Interviewer: What is the target?

Designer: A putative RNA-binding, zinc ribbon-like protein from Pseudonocardia, or possibly one domain of it.

Interviewer: And the site?

Designer: A surface of helices, strands and loops that includes the chain's N-terminus. All structures and binding outcomes here are computed rather than measured.

Interviewer: The target sequence is: MPLPAWVAPDETKPAPMPLLLVQAFVNTFEADSDTDLLREPDSARHWLTAAGLADAATVLGYEELRVAREVRESVRAVLAANAGGPPPGAAVLAPLRAAARASTPLFEIDPIGRVHIEPSPRSGSEIAWTGLLIVIRDAQADGTWQRLKACENHECGWAFYDRSHGRRGRWCEMSGCGNRVKNRNLRARRRA

The starting binder, a 118-residue nanobody numbered sequentially along its chain, is: EVQLVESGGGLVQPGGSLRLSCAASDYLYRLNYIGWYRQAPGKGREFVAAIYLGILKSYADSVKGRFTISRDNSKNTVYLQMNSLRAEDTAVYYCAASTKSGPETDYWGQGTQVTVSS

Predicted structure:
């Protein structure tokens, strides 16, 4: 299945849908190019809308985007812990906890009586944190969450899905993330 | 195994409308991701629209504001409402889905032809 356009074009270790949404959200920042799709309102609106996390009613000023970047970095820290890094501390998790407290999940019952959690219909102007958190919770329940990781290279932090046997992968696409960092530095020197 | 059956394709004039349907053989709650892709003659298959978690919707830039994806859980059906059709929308439209369980498996319908021609 071709990847949606809101996924990074050089993505080589994609998570399955819908978990790919969380991966792509974390990867809106790329350390190599110092590119952050959530830095400016226009690029953020484009990406968040394409991914289904925003619509025309969503308020996306600089304060909302600062909060969105903080939530993203909270999630990145959890993914680093999935790769074997330290558990995130309370201060690092605080933005994600605030998003969770603002979330409005509700139960749906399917035709055979199974209970599902879905976002309530949007009544506010906020980014769809409820949907993002339901994706995370479902991935934790089905075991796929532990495969979503952030690269252990402190200068990288790229989110990737570990398909390796035993779930022991610690690095993004390249053989050791050092090669990826070297390639970014080479491109940056050539551009400078 | 999930079977997907598209319907609603046809010939339409530019500026016209069509509604595509994708009927799933299993309950939509088992489909984490369901969407529409299209393939124009001589081109690769491209993303059009998707719905996931029941309400999160994503669209290709080329169709935003003209196409609307929706679902009806009681009928196990996902719809693509296509308005303001253009010649470049001519393609075979495929329904595609993924489930949570087991190895990642993509399910594809057989496709329905949409032709936009004066």
């Amino acid at each position: 299945m071709p990847l949606p356009a809101w996924v990074a074009p050089d993505e080589t270790k994609p998570a399955p849908m819908p978990l790919l949404l969380v991966q792509a959200f974390v990867n809106t920042f790329e350390a190599d190019s110092d590119t952050d799709l959530l830095r400016e309102p226009d690029s953020a609106r484009h990406w968040l809308t394409a991914a289904g996390l925003a619509d025309a009613a969503t308020v996306l000023g600089y304060e909302e985007l600062r909060v969105a970047r903080e939530v993203r970095e909270s999630v990145r820290a959890v993914l680093a812990a999935n790769a074997g890094g330290p558990p995130p501390g309370a201060a690092v998790l605080a933005p994600l906890r605030a998003a969770a407290r603002a979330s409005t999940p509700l139960f749906e019952i399917d035709p055979i009586g199974r209970v599902h959690i879905e976002p309530s219909p949007r009544s506010g102007s906020e980014i769809a944190w409820t949907g993002l958190l339901i994706v995370i919770r479902d991935a934790q329940a089905d075991g796929t969450w532990q495969r979503l990781k952030a690269c252990e290279n402190h200068e990288c932090g790229w989110a990737f899905y570990d398909r390796s046997h035993g779930r022991r992968g610690r690095w993004c696409e390249m053989s050791g993330c050092g090669n990826r960092v070297k390639n970014r530095n080479l491109r940056a020197r050539r551009r400078a | 195994e999930v079977q997907l059956v598209e319907s609603g394709g046809g010939l339409v004039q530019p500026g016209g409308s069509l509604r595509l349907s994708c009927a799933a053989s299993d309950y939509l709650y088992r489909l984490n991701y369901i969407g529409w892709y299209r393939q124009a003659p001589g081109k690769g298959r491209e993303f059009v629209a998707a719905i996931y978690l029941g309400i999160l919707k994503s669209y290709a830039d080329s169709v935003k504001g003209r196409f609307t994806i929706s679902r009806d859980n009681s009928k196990n059906t996902v719809y693509l409402q296509m308005n303001s059709l253009r010649a470049e929308d001519t393609a075979v439209y495929y329904c595609a889905a993924s489930t949570k369980s087991g190895p990642e498996t993509d399910y594809w319908g057989q496709g329905t032809q949409v032709t936009v021609s004066s």

Is the binder replacement Tyr52→Ile favourable or unfavourable for binding?

Designer: Favourable, by prediction, so it becomes the running best. In CDR2, Tyr52 lies against the target's Met17 and Leu21 and hydrogen-bonds to its Ala51 backbone. Isoleucine keeps only Met17, while binder Asp26 gains a salt bridge to target Arg114. A compact hydrophobic side chain may fit this nonpolar patch more comfortably.

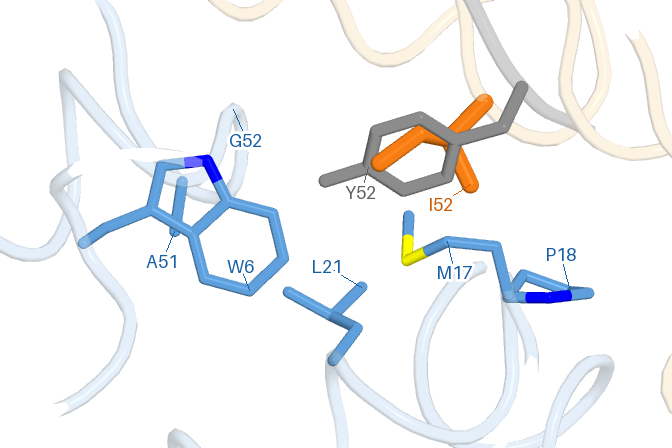
Tyr52→Ile near target Met17, Leu21 and Ala51, with the old side chain gray, the new one orange and target residues blue, as in the other close-ups. Dashes in these pictures mark polar contacts in a single prediction; the text follows the consensus of the predictions, so the two can differ.

Interviewer: What's Leu53→Trp likely to do to binding?

Designer: Likely diminish it greatly. This CDR2 leucine rests on the target helix at Gly131, Ile134 and Val135. Tryptophan leaves Gly131, reaches target Ile117 and Glu118, and hydrogen-bonds to Asp138. Other contacts shift, including loss of the binder's Asp26 salt bridge, so the bulky ring may disturb how the binder sits.

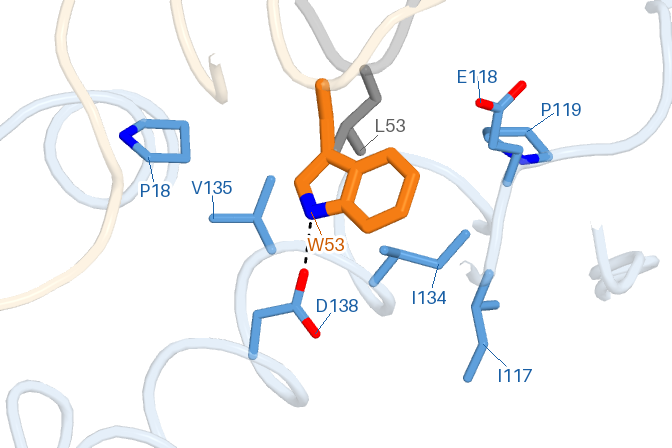
Leu53→Trp with target Ile117, Glu118, Ile134, Val135 and Asp138.

Interviewer: If Ser98→Gln were made, would binding suffer?

Designer: Yes, it is predicted to. Ser98, in CDR3, only grazes the target's Met1 and Met17. Glutamine settles against Met17, but the binder loses its Asp26 salt bridge and Ile55's contact with target Pro121. The longer side chain may nudge the binder out of position.

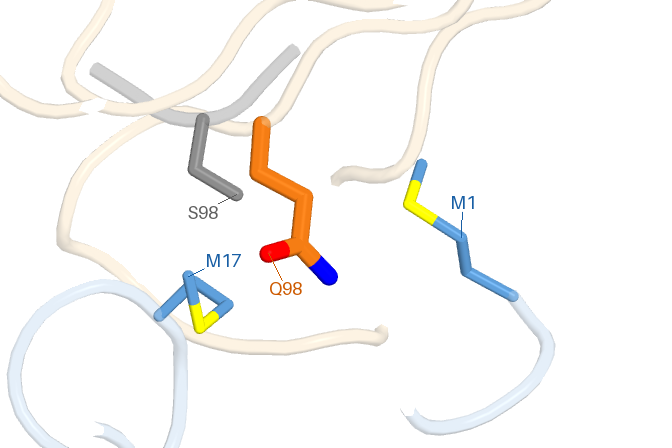
Ser98→Gln beside target Met1 and Met17.

Interviewer: Is Leu56→Gln favourable or unfavourable?

Designer: Strongly unfavourable in the model. Leu56, in CDR2, covers target Gly131, whereas glutamine merely brushes target Gly52 and Arg122. Glycine leaves an exposed spot on a helix that a neighbouring hydrophobic side chain can fill, and a polar amide probably does that poorly.

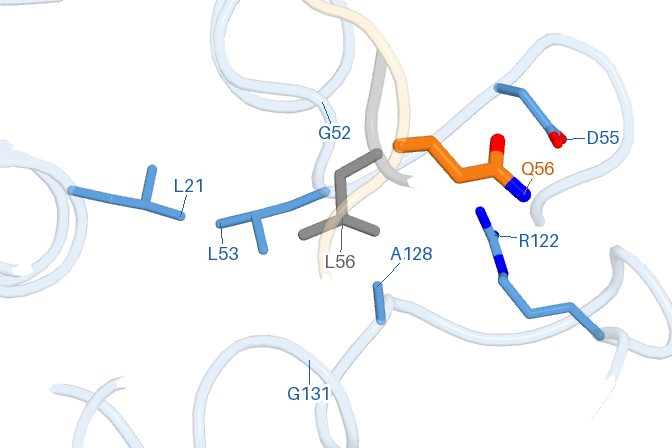
Leu56→Gln with the target's Gly52, Arg122 and Gly131.

Interviewer: What's Ser58→Trp/Gly102→Leu likely to do?

Designer: Likely diminish binding. Ser58, in CDR2, hydrogen-bonds to the target's Trp6 and Ala50 backbone; tryptophan trades those bonds for packing against Trp6, Met17 and Ala51. In CDR3, Gly102's backbone bond to target Asp142 gives way to leucine contacts with Thr144 and Arg147. The lost hydrogen bonds may matter, but this mutant cannot separate the replacements.

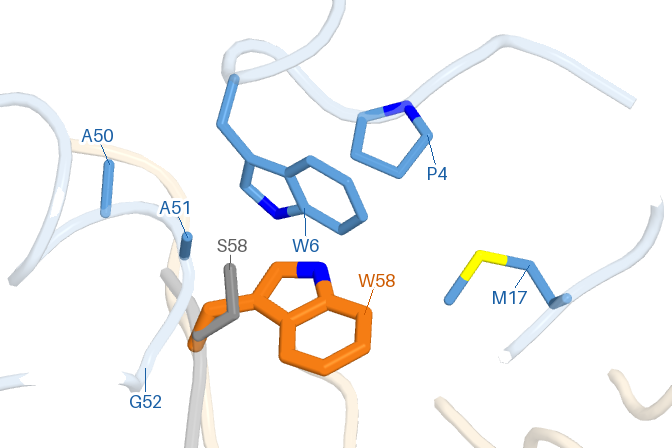
Ser58→Trp near target Trp6, Met17, Ala50 and Ala51.

Interviewer: If Ser58→Tyr were made alone, would binding suffer?

Designer: Yes, severely, according to the prediction. No reliable bound arrangement emerges, so I cannot describe tyrosine's contacts. Together with the tryptophan mutant, this suggests that the space by target Trp6 and Ala50 suits a small hydrogen-bonding side chain better than a ring.

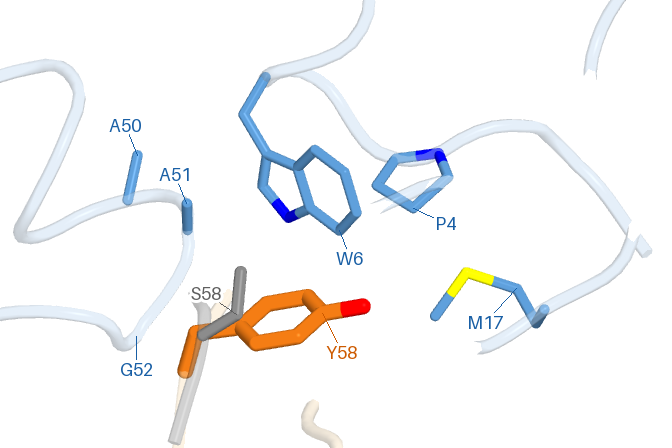
Ser58→Tyr, with target Trp6, Ala50 and Ala51 drawn.

Interviewer: Would you call Ile55→Trp favourable or unfavourable?

Designer: Unfavourable, as computed. Ile55, in CDR2, sits against target Pro119 and Pro121. Tryptophan keeps Pro119 but exchanges Pro121 for Gly131, which the binder's Leu53 no longer touches. I infer that the ring crowds its neighbour.

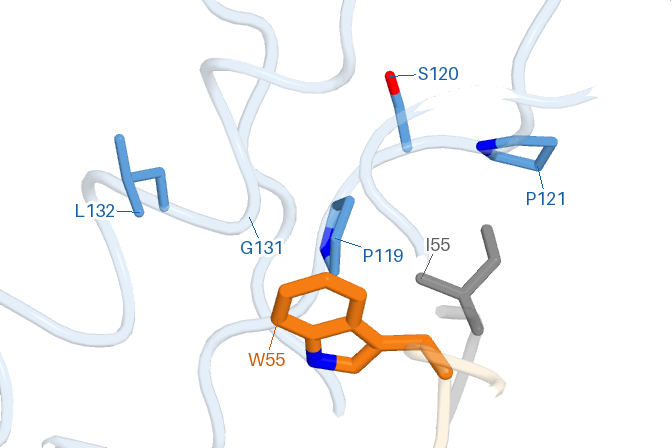
Ile55→Trp with target Pro119, Pro121 and Gly131.

Interviewer: What's Tyr27→Asp/Tyr33→Ser likely to do?

Designer: Likely diminish binding sharply, and the model cannot place this mutant with confidence. Both tyrosines are in CDR1: Tyr27 lies on the target's Pro111 and Ile112, and Tyr33 on its Met1 and Met17. Small polar residues presumably cannot cover those hydrophobic surfaces, though either replacement or both could be responsible.

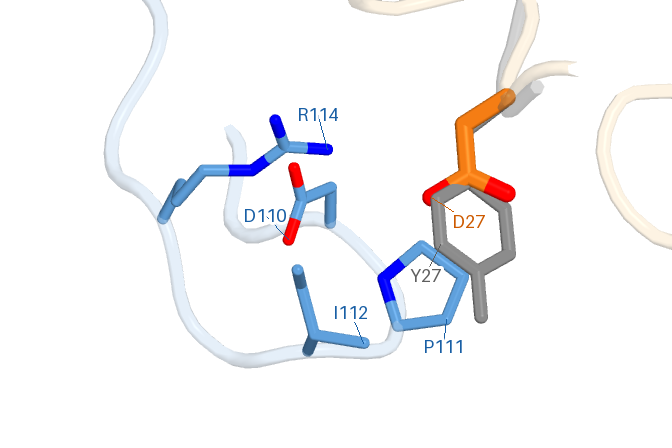
Tyr27→Asp near target Pro111 and Ile112.

Interviewer: If Asn32→Ser were made, would binding suffer?

Designer: No, predicted binding actually improves, and this joins Ile52 in the running best. Both asparagine and serine touch target Pro18 from CDR1, so the contacts don't explain the gain.

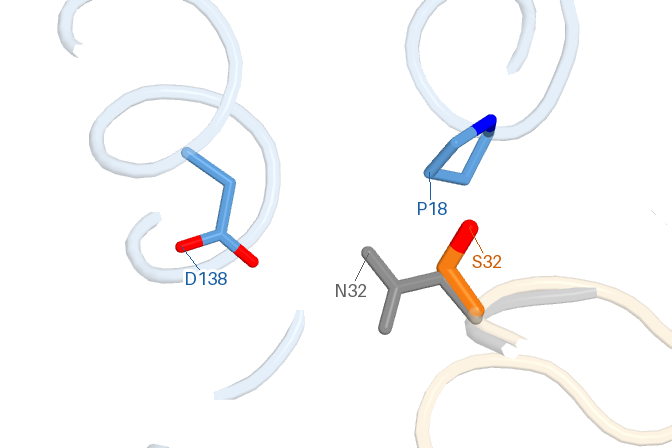
Asn32→Ser with target Pro18 and Asp138.

Interviewer: Is Ile55→Val favourable or unfavourable?

Designer: It is predicted to be favourable and is carried forward. Valine stays on target Pro119 and lets go of Pro121. Since tryptophan fares worse here and valine better, a small hydrophobic side chain seems to suit this proline-rich stretch, even with less contact.

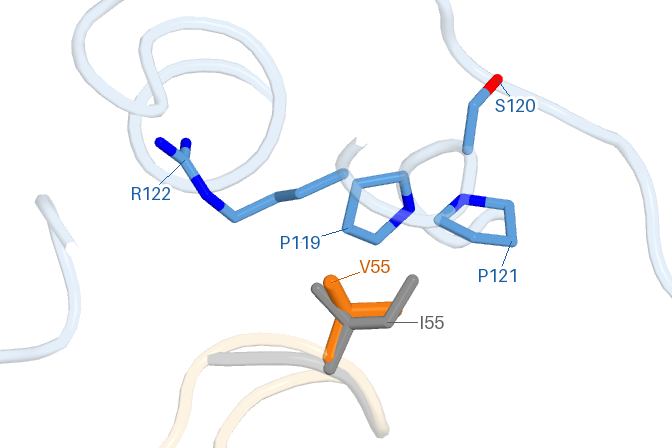
Ile55→Val beside target Pro119 and Pro121.

Interviewer: What's Tyr29→Ser likely to do?

Designer: Likely diminish binding. This CDR1 ring spreads across the target's strand residues Glu108, Asp110, His116 and Glu118. Serine keeps only His116, with a hydrogen bond from the binder's backbone, and binder Arg30 also meets that histidine. These additions apparently cannot replace the ring's broad coverage.

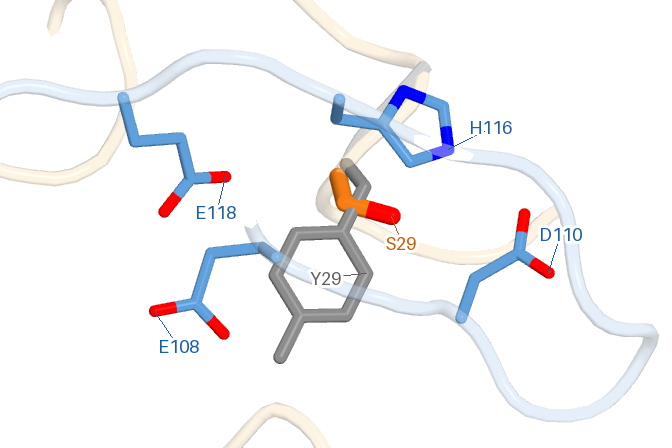
Tyr29→Ser with target Glu108, Asp110, His116 and Glu118.

Interviewer: If Ser98→Asn were made, would binding suffer?

Designer: No, it is expected to hold about steady, and the running best keeps serine. Ser98 now rests on target Met17, while asparagine only skims Met1 and Met17. Elsewhere, binder Tyr29 gains a hydrogen bond to target Glu108, and binder Asp61 loses one to target His46. Being shorter than glutamine may make asparagine easier to accommodate.

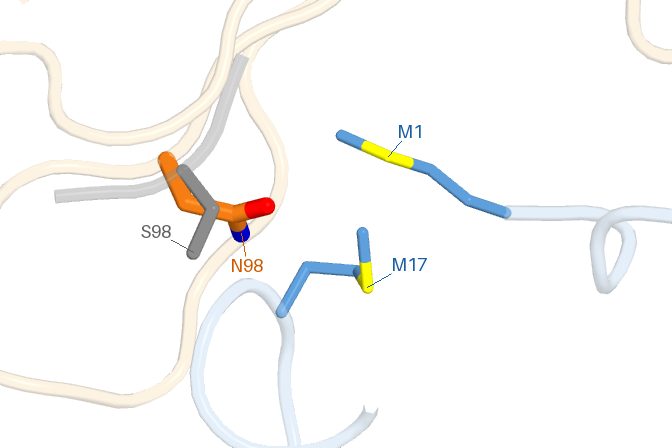
Ser98→Asn beside target Met1 and Met17.

Interviewer: Is Leu53→Arg favourable or unfavourable?

Designer: Very unfavourable, the prediction says. Arginine forms salt bridges with the target's Glu118 and Asp138 and hydrogen-bonds to its Ile117 backbone. It retains Ile134 and Val135 but gives up leucine's contacts with Pro119 and Gly131. Like tryptophan, it is larger and leaves Gly131, suggesting that a snug hydrophobic fit outweighs added polar bonds here.

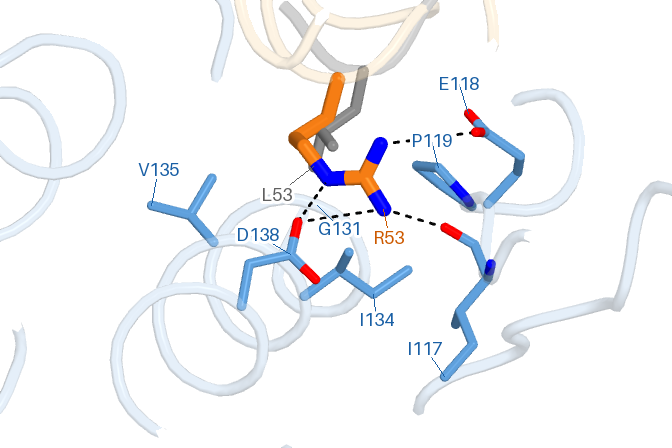
Leu53→Arg with target Glu118, Gly131, Ile134, Val135 and Asp138.

Interviewer: What's Lys57→Phe likely to do?

Designer: Likely diminish binding. Either side chain at this CDR2 position makes only glancing contact with target Thr49 and Gly52, so the interface offers no clear reason.

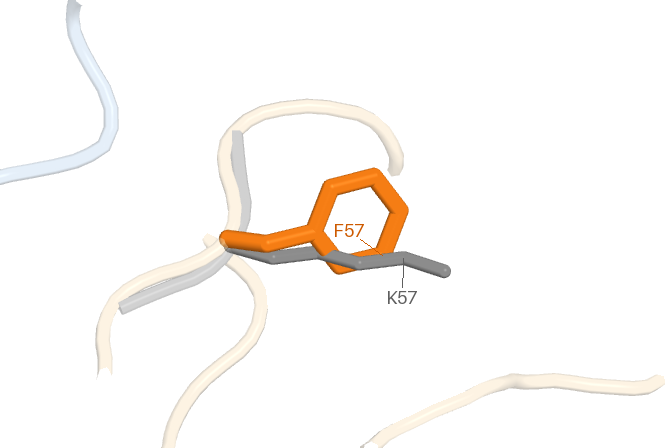
Lys57→Phe, with no target residue close enough to be drawn.

Interviewer: If Gly102→Asn/Asp106→Glu were made, would binding suffer?

Designer: No, modelled binding improves, and both CDR3 replacements are kept. In this comparison, neither glycine nor asparagine at 102 has a stable target contact. Asp106 touches target Met1, and the longer glutamate adds a hydrogen bond to its backbone. Binder Tyr29 and Lys100 gain hydrogen bonds to target Glu108 and His116, respectively, while the Asp26 salt bridge disappears. Glutamate's reach may help, but neither replacement can be credited alone.

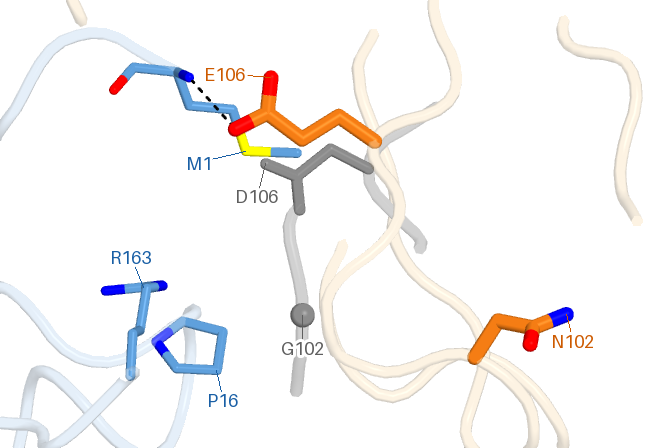
Gly102→Asn/Asp106→Glu with target Met1, Pro16 and Arg163.

Interviewer: Which design comes out best overall?

Designer: The one carrying Asn32→Ser/Tyr52→Ile/Ile55→Val/Gly102→Asn/Asp106→Glu. It is predicted to bind far better than the start, with a confidently modelled interface.

Its sequence is: EVQLVESGGGLVQPGGSLRLSCAASDYLYRLSYIGWYRQAPGKGREFVAAIILGVLKSYADSVKGRFTISRDNSKNTVYLQMNSLRAEDTAVYYCAASTKSNPETEYWGQGTQVTVSS

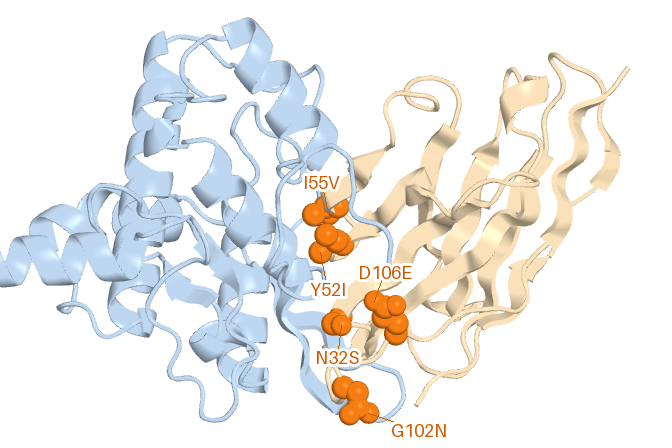
The whole final complex, with the target pale blue, the binder pale orange and side chains that differ from the start as orange spheres.

Interviewer: What does this target want from a binder?

Designer: The predictions favour compact hydrophobic residues in CDR2: Ile52 by target Pro18, Leu53 and Leu56 over Gly131, and Val55 on Pro119. They also favour serine at binder positions 32 and 58, the latter bonding to target Trp6 and Ala50.

In CDR1, they favour the broad ring of Tyr29 across the target strands, and keeping Tyr27 and Tyr33, though those two are only changed together. The target's N-terminus is held by binder Tyr33, Tyr37, Glu106 and Trp108, while binder Arg71 and Glu104 form salt bridges with target Glu118 and Arg163. Of these framework and salt-bridge contacts, none is probed directly.

The predictions argue against large rings at binder positions 53, 55 and 58, arginine at 53, glutamine at 56 or 98, phenylalanine at 57, and shrinking the CDR1 tyrosines. On this surface, they appear to reward a well-sized side chain more than extra contacts.